The binder covered a surface of the UPF0102 protein AQUSIP_16680, from Gammaproteobacteria, made up of the C-terminal tail, one face of a helix and the neighbouring loops and strands. It was an antibody Fv, whose residues are marked here by HC or LC for the heavy or light chain; unmarked residues are the target's, and numbering is sequential along each chain. All structures and binding outcomes were computed, not measured.

Target: MIMQDISRKKLGQLKELEAKRFLQGNGLALIEQNYRCYHGEIDLIMRDRDDIVFVEVRSRRRLDYGRAAETVNKNKQTKLARTAMHFLQKRDWLYKVNSRFDIIAMQKVDGEWQLEWIKNAFFSGI

Starting Fv: VH: EVQLQQSGAELVRPGALVKLSCKASGFTIDSRGIHWVKQRPEQGLELIGWIYPGGDNIIYDPKFQDKASITADTSSNTAYLQLSSLTSEDTAVYYCARKERPGLRYWGQGTTLTVSS VL: DIKMTQSPSSMSASLGESVTITCKASRDVLIFLSWYQQKPWKSPKTLIYYTSKLADGVPSRFSGSGSGQDYSLTISSLESDDTATYYCLQSFFNLRTFGSGTKLELK

This is the structural model for those sequences.
């Protein structure tokens, strides 16, 4: 039981690290990771040129259905949006920057990570 | 400056297919979502869907799922709306628009589509 | 999917009056609510975003308020140039949704 919990936590940390490396290799700069407030948590916060990118890292749900299968449910979207607004407000960026929400959907196949980067996975009013 | 230039008015027959264009300048469409909006004569605004070309992300309102096809060509910086199996219900002005912050700040001039026998 | 109920559908008001237009969402839209003005044969123009933030060049006699599911646009000191149709738009969910519109006539 304890070992299963540790393994699950380590897997999550490895996925975030690999997602971060992937995004950095694609030209995004890290601003912050594991940003947390009362409303929730955001796995990665990146800069892509003029945009602030809020990233959700998760296990891939279905490979053959693509982006539709990787959508974030409305409850999670609400938590992410509130957390993102909190971050932007703390930086005095609310109303001043463009932003988006991306998903990194991950699966380990034959010892290697397979990633799908779903840009602008849901529309944020931010 | 940011501009969206739409293709000219179309007069088409029922059952036909039409492809409307929206050419962007002042930004690259791969970094911004492009929305398509329908407005029937003396009616309100209806979102058809949007495309985020940089991520191949396309979303449709369900009532347009079988009517509309949204595409983009990043090399020409142009988004497209294709409408099929046209009926009189498709007679409308069609706008393209781009987000700035929370709103659809930049709008094309609109393309009038008339479906007539 | 989110239903936006806008009221009234039409109204008449006199120069110098104040009017309020309301927009109710079927779900919490977290202040991601914008207001647009559309004059005949013109593209819509953004008035307000983030519920209460005026877009550049919009006169301060336009104001927005609200939270959660309930939002309003107030136009004070009406001018003849304010004759238009007004729309709200929710931008929180992937499929943005317009209100049905409010036609404002001055007289």
């Amino acid at each position: 039981m304890i070992m299963q919990d540790i393994s699950r936590k380590k897997l999550g940390q490895l996925k975030e690290l690999e997602a971060k490396r992937f995004l950095q290799g694609n030209g995004l700069a890290l601003i912050e990771q594991n940003y947390r407030c009362y409303h929730g948590e955001i796995d990665l916060i990146m800069r892509d040129r003029d945009d602030i990118v809020f990233v959700e890292v998760r296990s891939r749900r279905r490979l053959d259905y693509g982006r539709a299968a990787e959508t974030v449910n409305k409850n999670k979207q609400t938590k992410l949006a509130r957390t993102a607004m909190h971050f932007l407000q703390k930086r005095d960026w609310l109303y001043k920057v463009n932003s988006r929400f991306d998903i990194i959907a991950m699966q380990k196949v034959d010892g290697e990570w397979q990633l799908e980067w779903i840009k602008n996975a849901f529309f944020s009013g931010i | 400056e940011v501009q969206l230039q739409q293709s000219g008015a179309e007069l088409v027959r029922p059952g036909a297919l039409v492809k409307l264009s929206c050419k962007a300048s002042g930004f690259t469409i791969d970094s911004r979502g492009i929305h398509w909006v329908k407005q029937r004569p003396e009616q309100g605004l209806e979102l058809i869907g949007w495309i985020y070309p940089g991520g191949d992300n396309i979303i449709y309102d369900p009532k347009f799922q079988d009517k509309a096809s949204i595409t983009a060509d990043t090399s020409s910086n142009t988004a497209y709306l294709q409408l099929s199996s046209l009926t009189s219900e498709d007679t409308a002005v069609y706008y393209c628009a781009r987000k700035e912050r929370p709103g659809l700040r930049y709008w094309g001039q609109g393309t009038t589509l008339t479906v007539s026998s | 999917d989110i239903k936006m109920t806008q009221s009234p559908s039409s109204m008449s008001a006199s120069l110098g009056e104040s009017v309020t237009i309301t927009c109710k969402a079927s779900r919490d839209v977290l202040i991601f609510l914008s207001w647009y003005q559309q004059k005949p044969w013109k593209s819509p123009k953004t008035l307000i975003y983030y519920t209460s933030k005026l877009a550049d060049g919009v006169p301060s006699r336009f104001s927005g308020s609200g939270s959660g599911q309930d939002y309003s646009l107030t136009i004070s000191s009406l001018e003849s140039d304010d004759t238009a149709t007004y729309y709200c738009l929710q931008s929180f969910f992937n499929l943005r949704t317009f209100g049905s519109g409010t036609k404002l006539e001055l007289k």

At the start, the LC lay against the helix from Lys74 to Met85, HC CDR2 met Arg100, Lys119 and Asn120, and both CDR3 loops reached the tail. Each design was made from the best so far, its parent, and compared with it.

## Design 1: HC 102

HC Pro102Ser strengthened predicted binding and was carried forward. The CDR3 proline had rested against Gly125, which the serine only grazed. LC Arg27 gained a hydrogen bond to Asn75, while LC Ser91 lost its backbone bond to Gly125. Removing the ring may have let the loop relax, but this exchange of contacts does not clearly explain the gain.

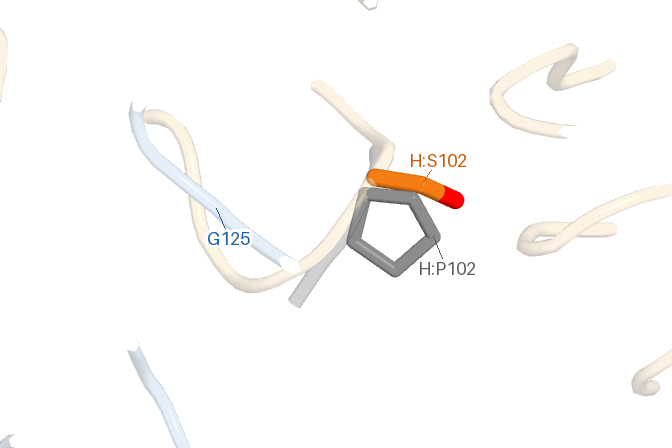
HC Pro102Ser beside Gly125, with the old side chain gray, the new one orange and the target blue. Each close-up shows one of several predicted models, with close polar atoms joined by dashes; the discussion ignores those that don't recur across predictions.

## Design 2: LC 91

With LC Ser91Leu, modelled binding held steady, and the parent stayed. The CDR3 serine had no persistent contact in this parent, and leucine merely brushed Gly125. HC Arg32 and HC Lys99 picked up some packing, without net benefit.

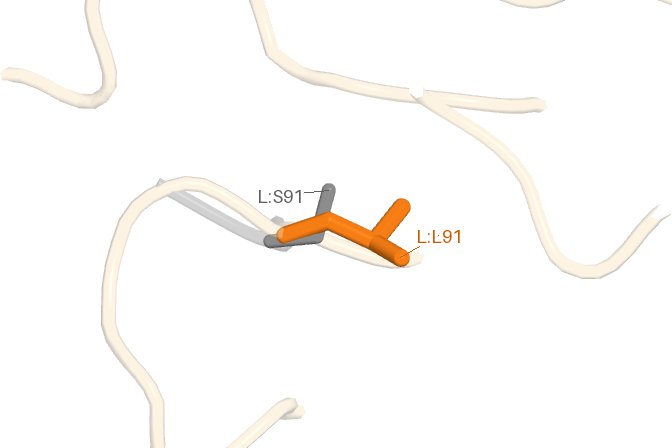
The site of LC Ser91Leu, with no target residue near enough to draw.

## Design 3: HC 33 and HC 57

HC Gly33Ile with HC Asn57Arg tightened the predicted hold, giving a new parent. In CDR1, isoleucine packed against Asn120, where glycine had offered no lasting contact. In CDR2, asparagine had bonded to the backbone of Lys119 and Asn120; arginine bonded to that of Asn120 and Ala121 and lay along Ile118 and Ala121. A long hydrogen-bond donor suits exposed backbone, although either replacement could have supplied the gain.

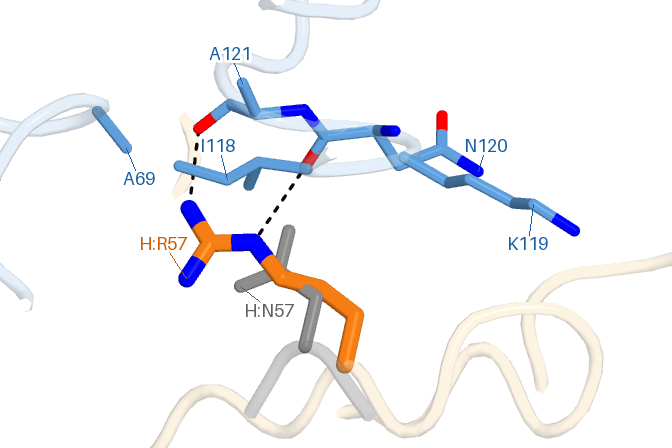
HC Asn57Arg with Ala69 and the stretch from Ile118 to Ala121.

## Design 4: HC 30 and HC 101

HC Asp30Gln with HC Arg101Glu was predicted to make a far poorer binder and was discarded. The CDR1 aspartate had formed a salt bridge with Arg49, and the CDR3 arginine had hydrogen-bonded to Tyr95, Lys96 and Asn98. Neither new residue kept a stable contact, and the Fv adopted a different pose. It had probably lost anchoring, though the two effects cannot be separated.

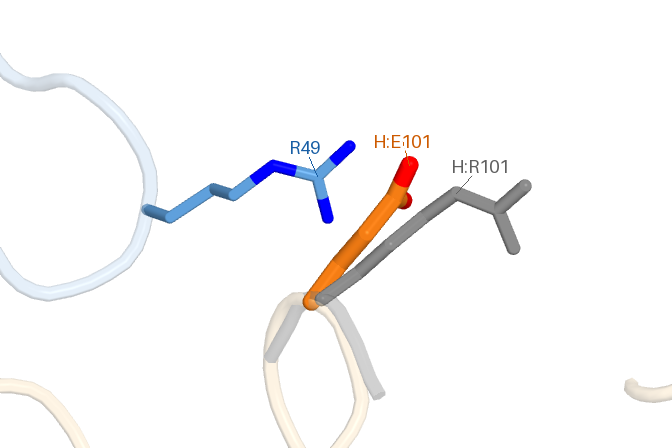
HC Arg101Glu with Arg49, the old binder superimposed on the new pose.

## Design 5: HC 57 and LC 92

HC Arg57Leu with LC Phe92Arg greatly weakened computed binding, and neither was kept. Leucine, whose side chain cannot donate hydrogen bonds, lost the arginine's grip on Ile118, Asn120 and Ala121. In LC CDR3, the ring that had packed against Ala81 gave way to a charge that only skimmed Phe123 and Ser124. Either loss could have been costly.

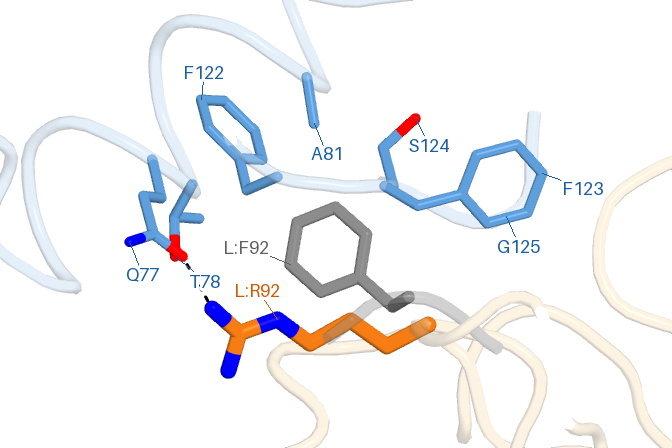
LC Phe92Arg among Gln77, Thr78, Ala81 and the tail from Phe122 to Gly125.

## Design 6: LC 50 and LC 91

With LC Tyr50Asn and LC Ser91Asn, predicted binding deteriorated, so the parent stood. The CDR2 tyrosine had packed against Tyr95, which the smaller asparagine scarcely reached. LC Asn91 lacked the backbone bond to Gly125 that serine had regained in this parent. HC Arg101 rearranged its contacts, and HC Arg32 lost its salt bridge to Asp51. Lost aromatic packing is one plausible cause among several.

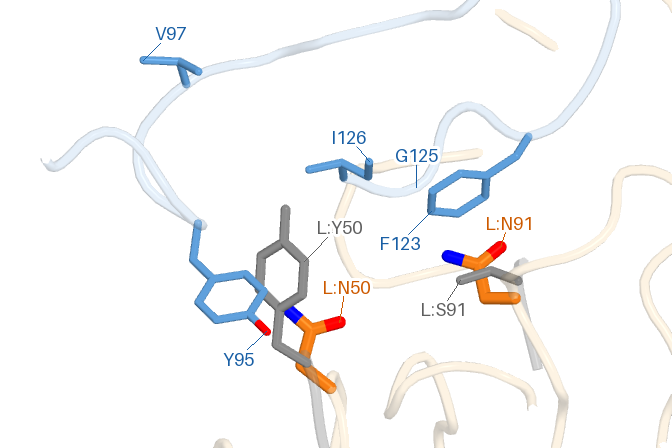
LC Tyr50Asn and LC Ser91Asn with Tyr95, Val97, Phe123, Gly125 and Ile126.

## Design 7: HC 32 and LC 27

HC Arg32Glu with LC Arg27Tyr left the modelled hold neither tighter nor looser, and was not adopted. Both sit in CDR1 loops. Glutamate gave up the salt bridge to Asp51 and the packing against Asn98; tyrosine still leaned on Lys74 but lost the bond to Asn75. Either those contacts mattered little, or removing a positive charge beside Lys74 offset their loss.

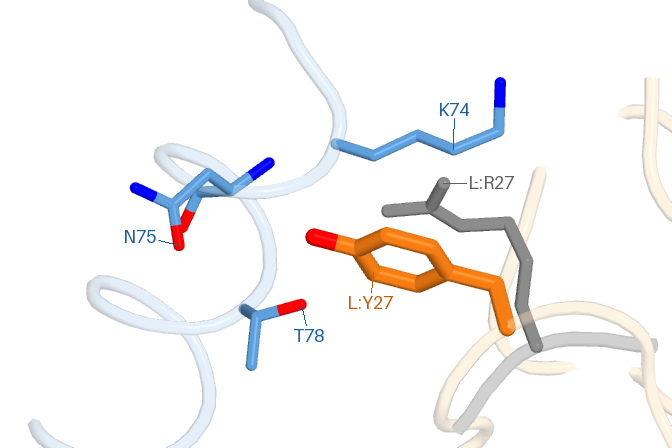
LC Arg27Tyr beside Lys74, Asn75 and Thr78.

## Design 8: HC 99 and LC 96

HC Lys99Glu with LC Arg96Ser was predicted to leave binding about unchanged, and the parent remained. The lysine's hydrogen bond to the Ile126 backbone disappeared, but LC Tyr50 gained one there, perhaps compensating. LC Arg96 had only brushed Phe123, so serine had little to lose. Neither CDR3 charge appeared essential.

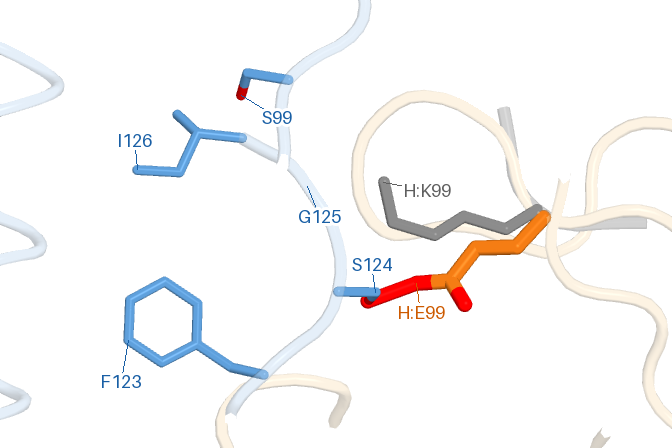
HC Lys99Glu with Ser99 and the tail from Phe123 to Ile126.

## Design 9: LC 53 and LC 96

LC Lys53Leu with LC Arg96Ser preserved computed binding without displacing the parent. In CDR2, leucine lay against Tyr95 as lysine had, suggesting that this contact needed hydrocarbon more than charge. Serine again gave up a glancing contact with Phe123. Elsewhere, some tail contacts lapsed while LC Tyr50 bonded to the Ile126 backbone.

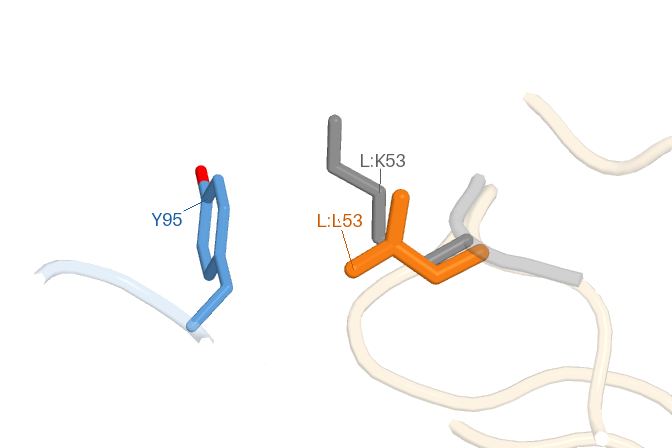
LC Lys53Leu next to Tyr95.

## Design 10: HC 52 and LC 31

With HC Tyr52Asp and LC Ile31Phe, predicted binding fell sharply, and both were dropped. The CDR2 tyrosine had hydrogen-bonded to Arg100 and covered Lys119 and Asn120; the short aspartate managed only a bond to Asn120. The CDR1 isoleucine had packed against Met85 and Tyr95, whereas phenylalanine just grazed Met85. Both chains lost packing, so neither replacement can take sole blame.

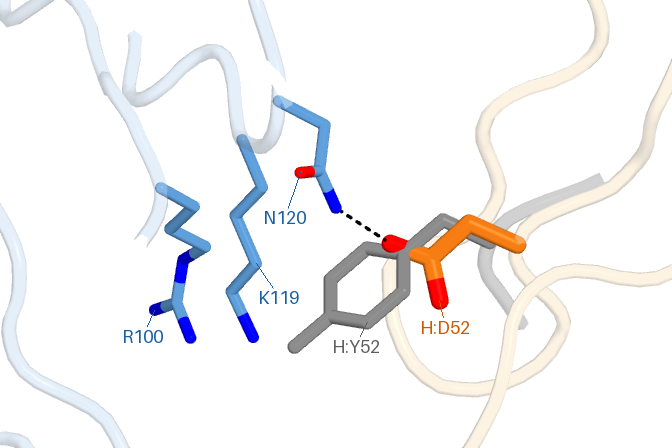
HC Tyr52Asp with Arg100, Lys119 and Asn120.

## Design 11: HC 54 and LC 91

HC Gly54Asp with LC Ser91Leu made the modelled hold tighter, and this design became the parent. The CDR2 aspartate retained glycine's backbone bond to Lys119, packed against that residue and added salt bridges to both Arg49 and Lys119. These apparently outweighed the nearby negative charge of Asp48. Leucine kept serine's backbone bond to Gly125. Since it had been neutral alone, albeit on an earlier parent, the aspartate was the likelier source of the gain.

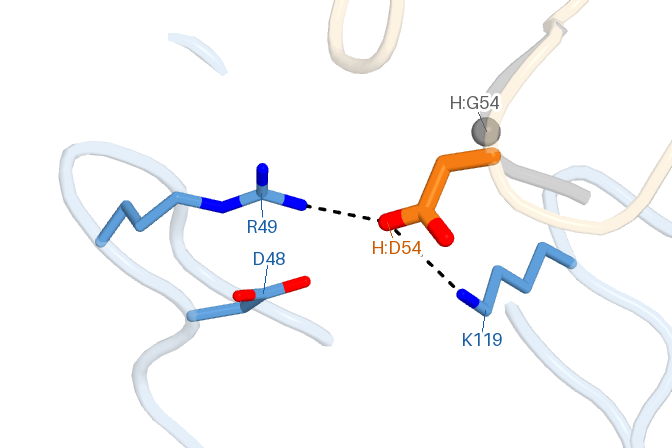
HC Gly54Asp among Asp48, Arg49 and Lys119.

## Design 12: HC 33 and LC 94

HC Ile33Phe with LC Asn94Tyr was predicted to give a much poorer binder and was rejected. Phenylalanine pressed against Asn120 and Ser124, which isoleucine had only lightly touched in this parent. In LC CDR3, tyrosine traded asparagine's hydrogen bonds with Ala121 and Ser124 for one to Asn120 and broad packing along the tail. The pose shifted, breaking the HC links to Arg49, Asp51 and Arg100. The added bulk may have levered the Fv out of position.

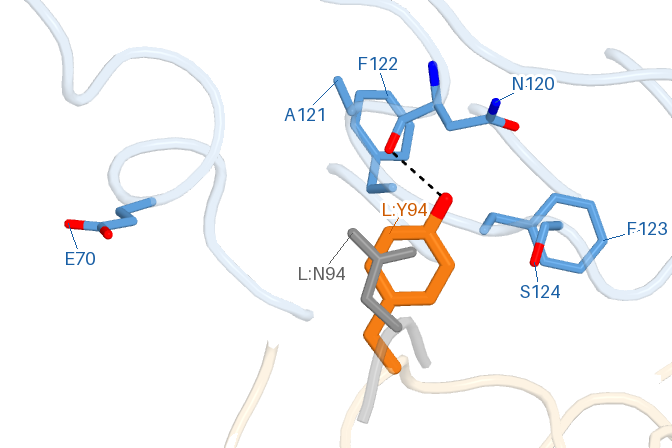
LC Asn94Tyr with Glu70 and the stretch from Asn120 to Ser124.

## Design 13: HC 101

HC Arg101Ser weakened predicted binding, so arginine stayed. It had bonded to the Tyr95 backbone, lain along Lys96, Val97 and Asn98, and bonded through its own backbone to Asn98. Serine made only marginal contacts with this loop and the tail. As a lone replacement, it suggests that the arginine's reach mattered, consistent with design 4.

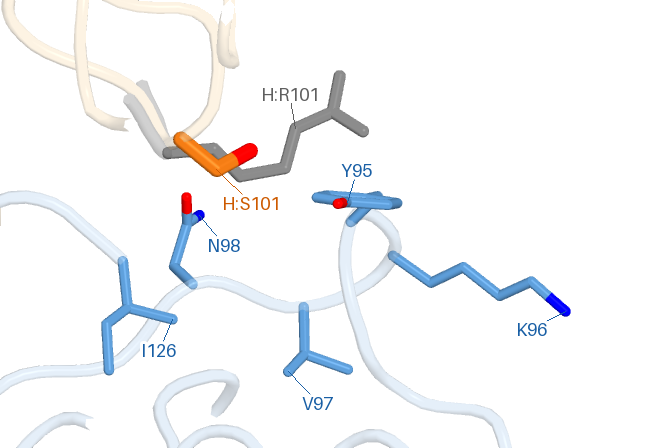
HC Arg101Ser with Ile126 and the loop from Tyr95 to Asn98.

## Design 14: HC 57 and LC 95

With HC Arg57Trp and LC Leu95Phe, modelled binding deteriorated severely, and the parent was retained. Tryptophan packed against Arg67 but lost the arginine's bonds to the backbone from Lys119 to Ala121. LC position 95 had no consistent target contact before or after. The lost bonds are the more evident explanation, as suspected in design 5, though phenylalanine could have disturbed LC CDR3 indirectly.

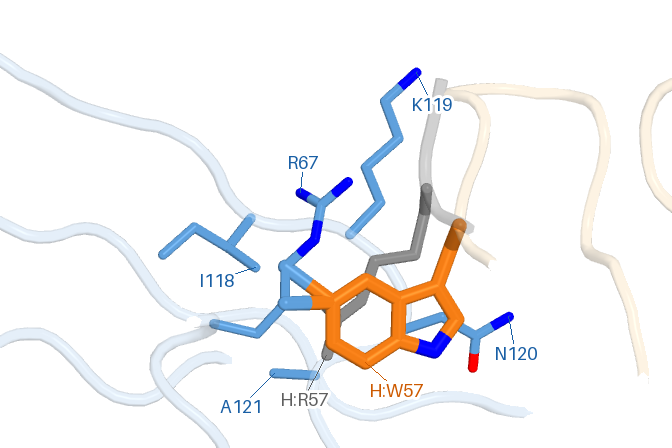
HC Arg57Trp with Arg67 and the stretch from Ile118 to Ala121.

## Design 15: HC 52

HC Tyr52Arg loosened the predicted hold and was not kept. Arginine still packed against Arg100 and Lys119, but exchanged the hydrogen bond to Arg100 for one to Asn120. It also put positive charge close to Arg49, Arg100 and Lys119, and HC Asp30 lost its salt bridge. Repulsion probably contributed, yet the design with aspartate here had also fared badly, so tyrosine's shape and hydroxyl may matter as well.

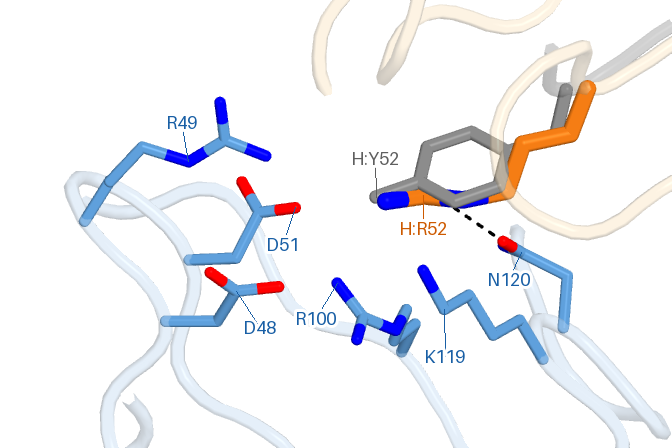
HC Tyr52Arg among Asp48, Arg49, Asp51, Arg100, Lys119 and Asn120.

## The resulting Fv

Design 11 was the best overall, with far better predicted binding than the start. It carried HC Gly33Ile, HC Gly54Asp, HC Asn57Arg, HC Pro102Ser and LC Ser91Leu.

Final Fv: VH: EVQLQQSGAELVRPGALVKLSCKASGFTIDSRIIHWVKQRPEQGLELIGWIYPDGDRIIYDPKFQDKASITADTSSNTAYLQLSSLTSEDTAVYYCARKERSGLRYWGQGTTLTVSS VL: DIKMTQSPSSMSASLGESVTITCKASRDVLIFLSWYQQKPWKSPKTLIYYTSKLADGVPSRFSGSGSGQDYSLTISSLESDDTATYYCLQLFFNLRTFGSGTKLELK

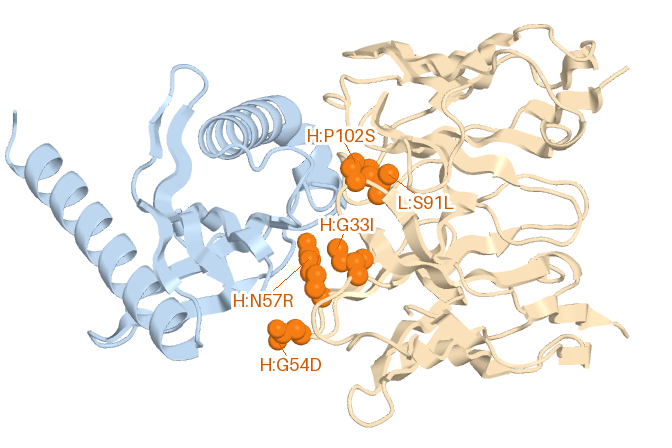
The final complex, with the target pale blue, the binder pale orange and side chains that differ from the start as orange spheres.

## What this target wants

The predictions favored long hydrogen-bond donors against exposed target backbone: arginine at HC 101 for the loop from Tyr95 to Asn98 and, on the evidence of paired replacements, at HC 57 for Lys119 to Ala121. At the basic patch of Arg49, Arg100 and Lys119, they favored aspartate at HC 54 beside tyrosine at HC 52. Near Gly125, they preferred serine to proline at HC 102.

Less certainly, because these positions changed only in pairs, they favored keeping the packing of LC Ile31, LC Tyr50 and LC Phe92, the compact polar LC Asn94 and the salt bridge of HC Asp30. Positive charges at HC 32, HC 99, LC 27, LC 53 and LC 96 appeared replaceable. The predictions argued against removing the two anchoring arginines, adding positive charge at HC 52, or crowding the tail with aromatic rings at HC 33 and LC 94 together.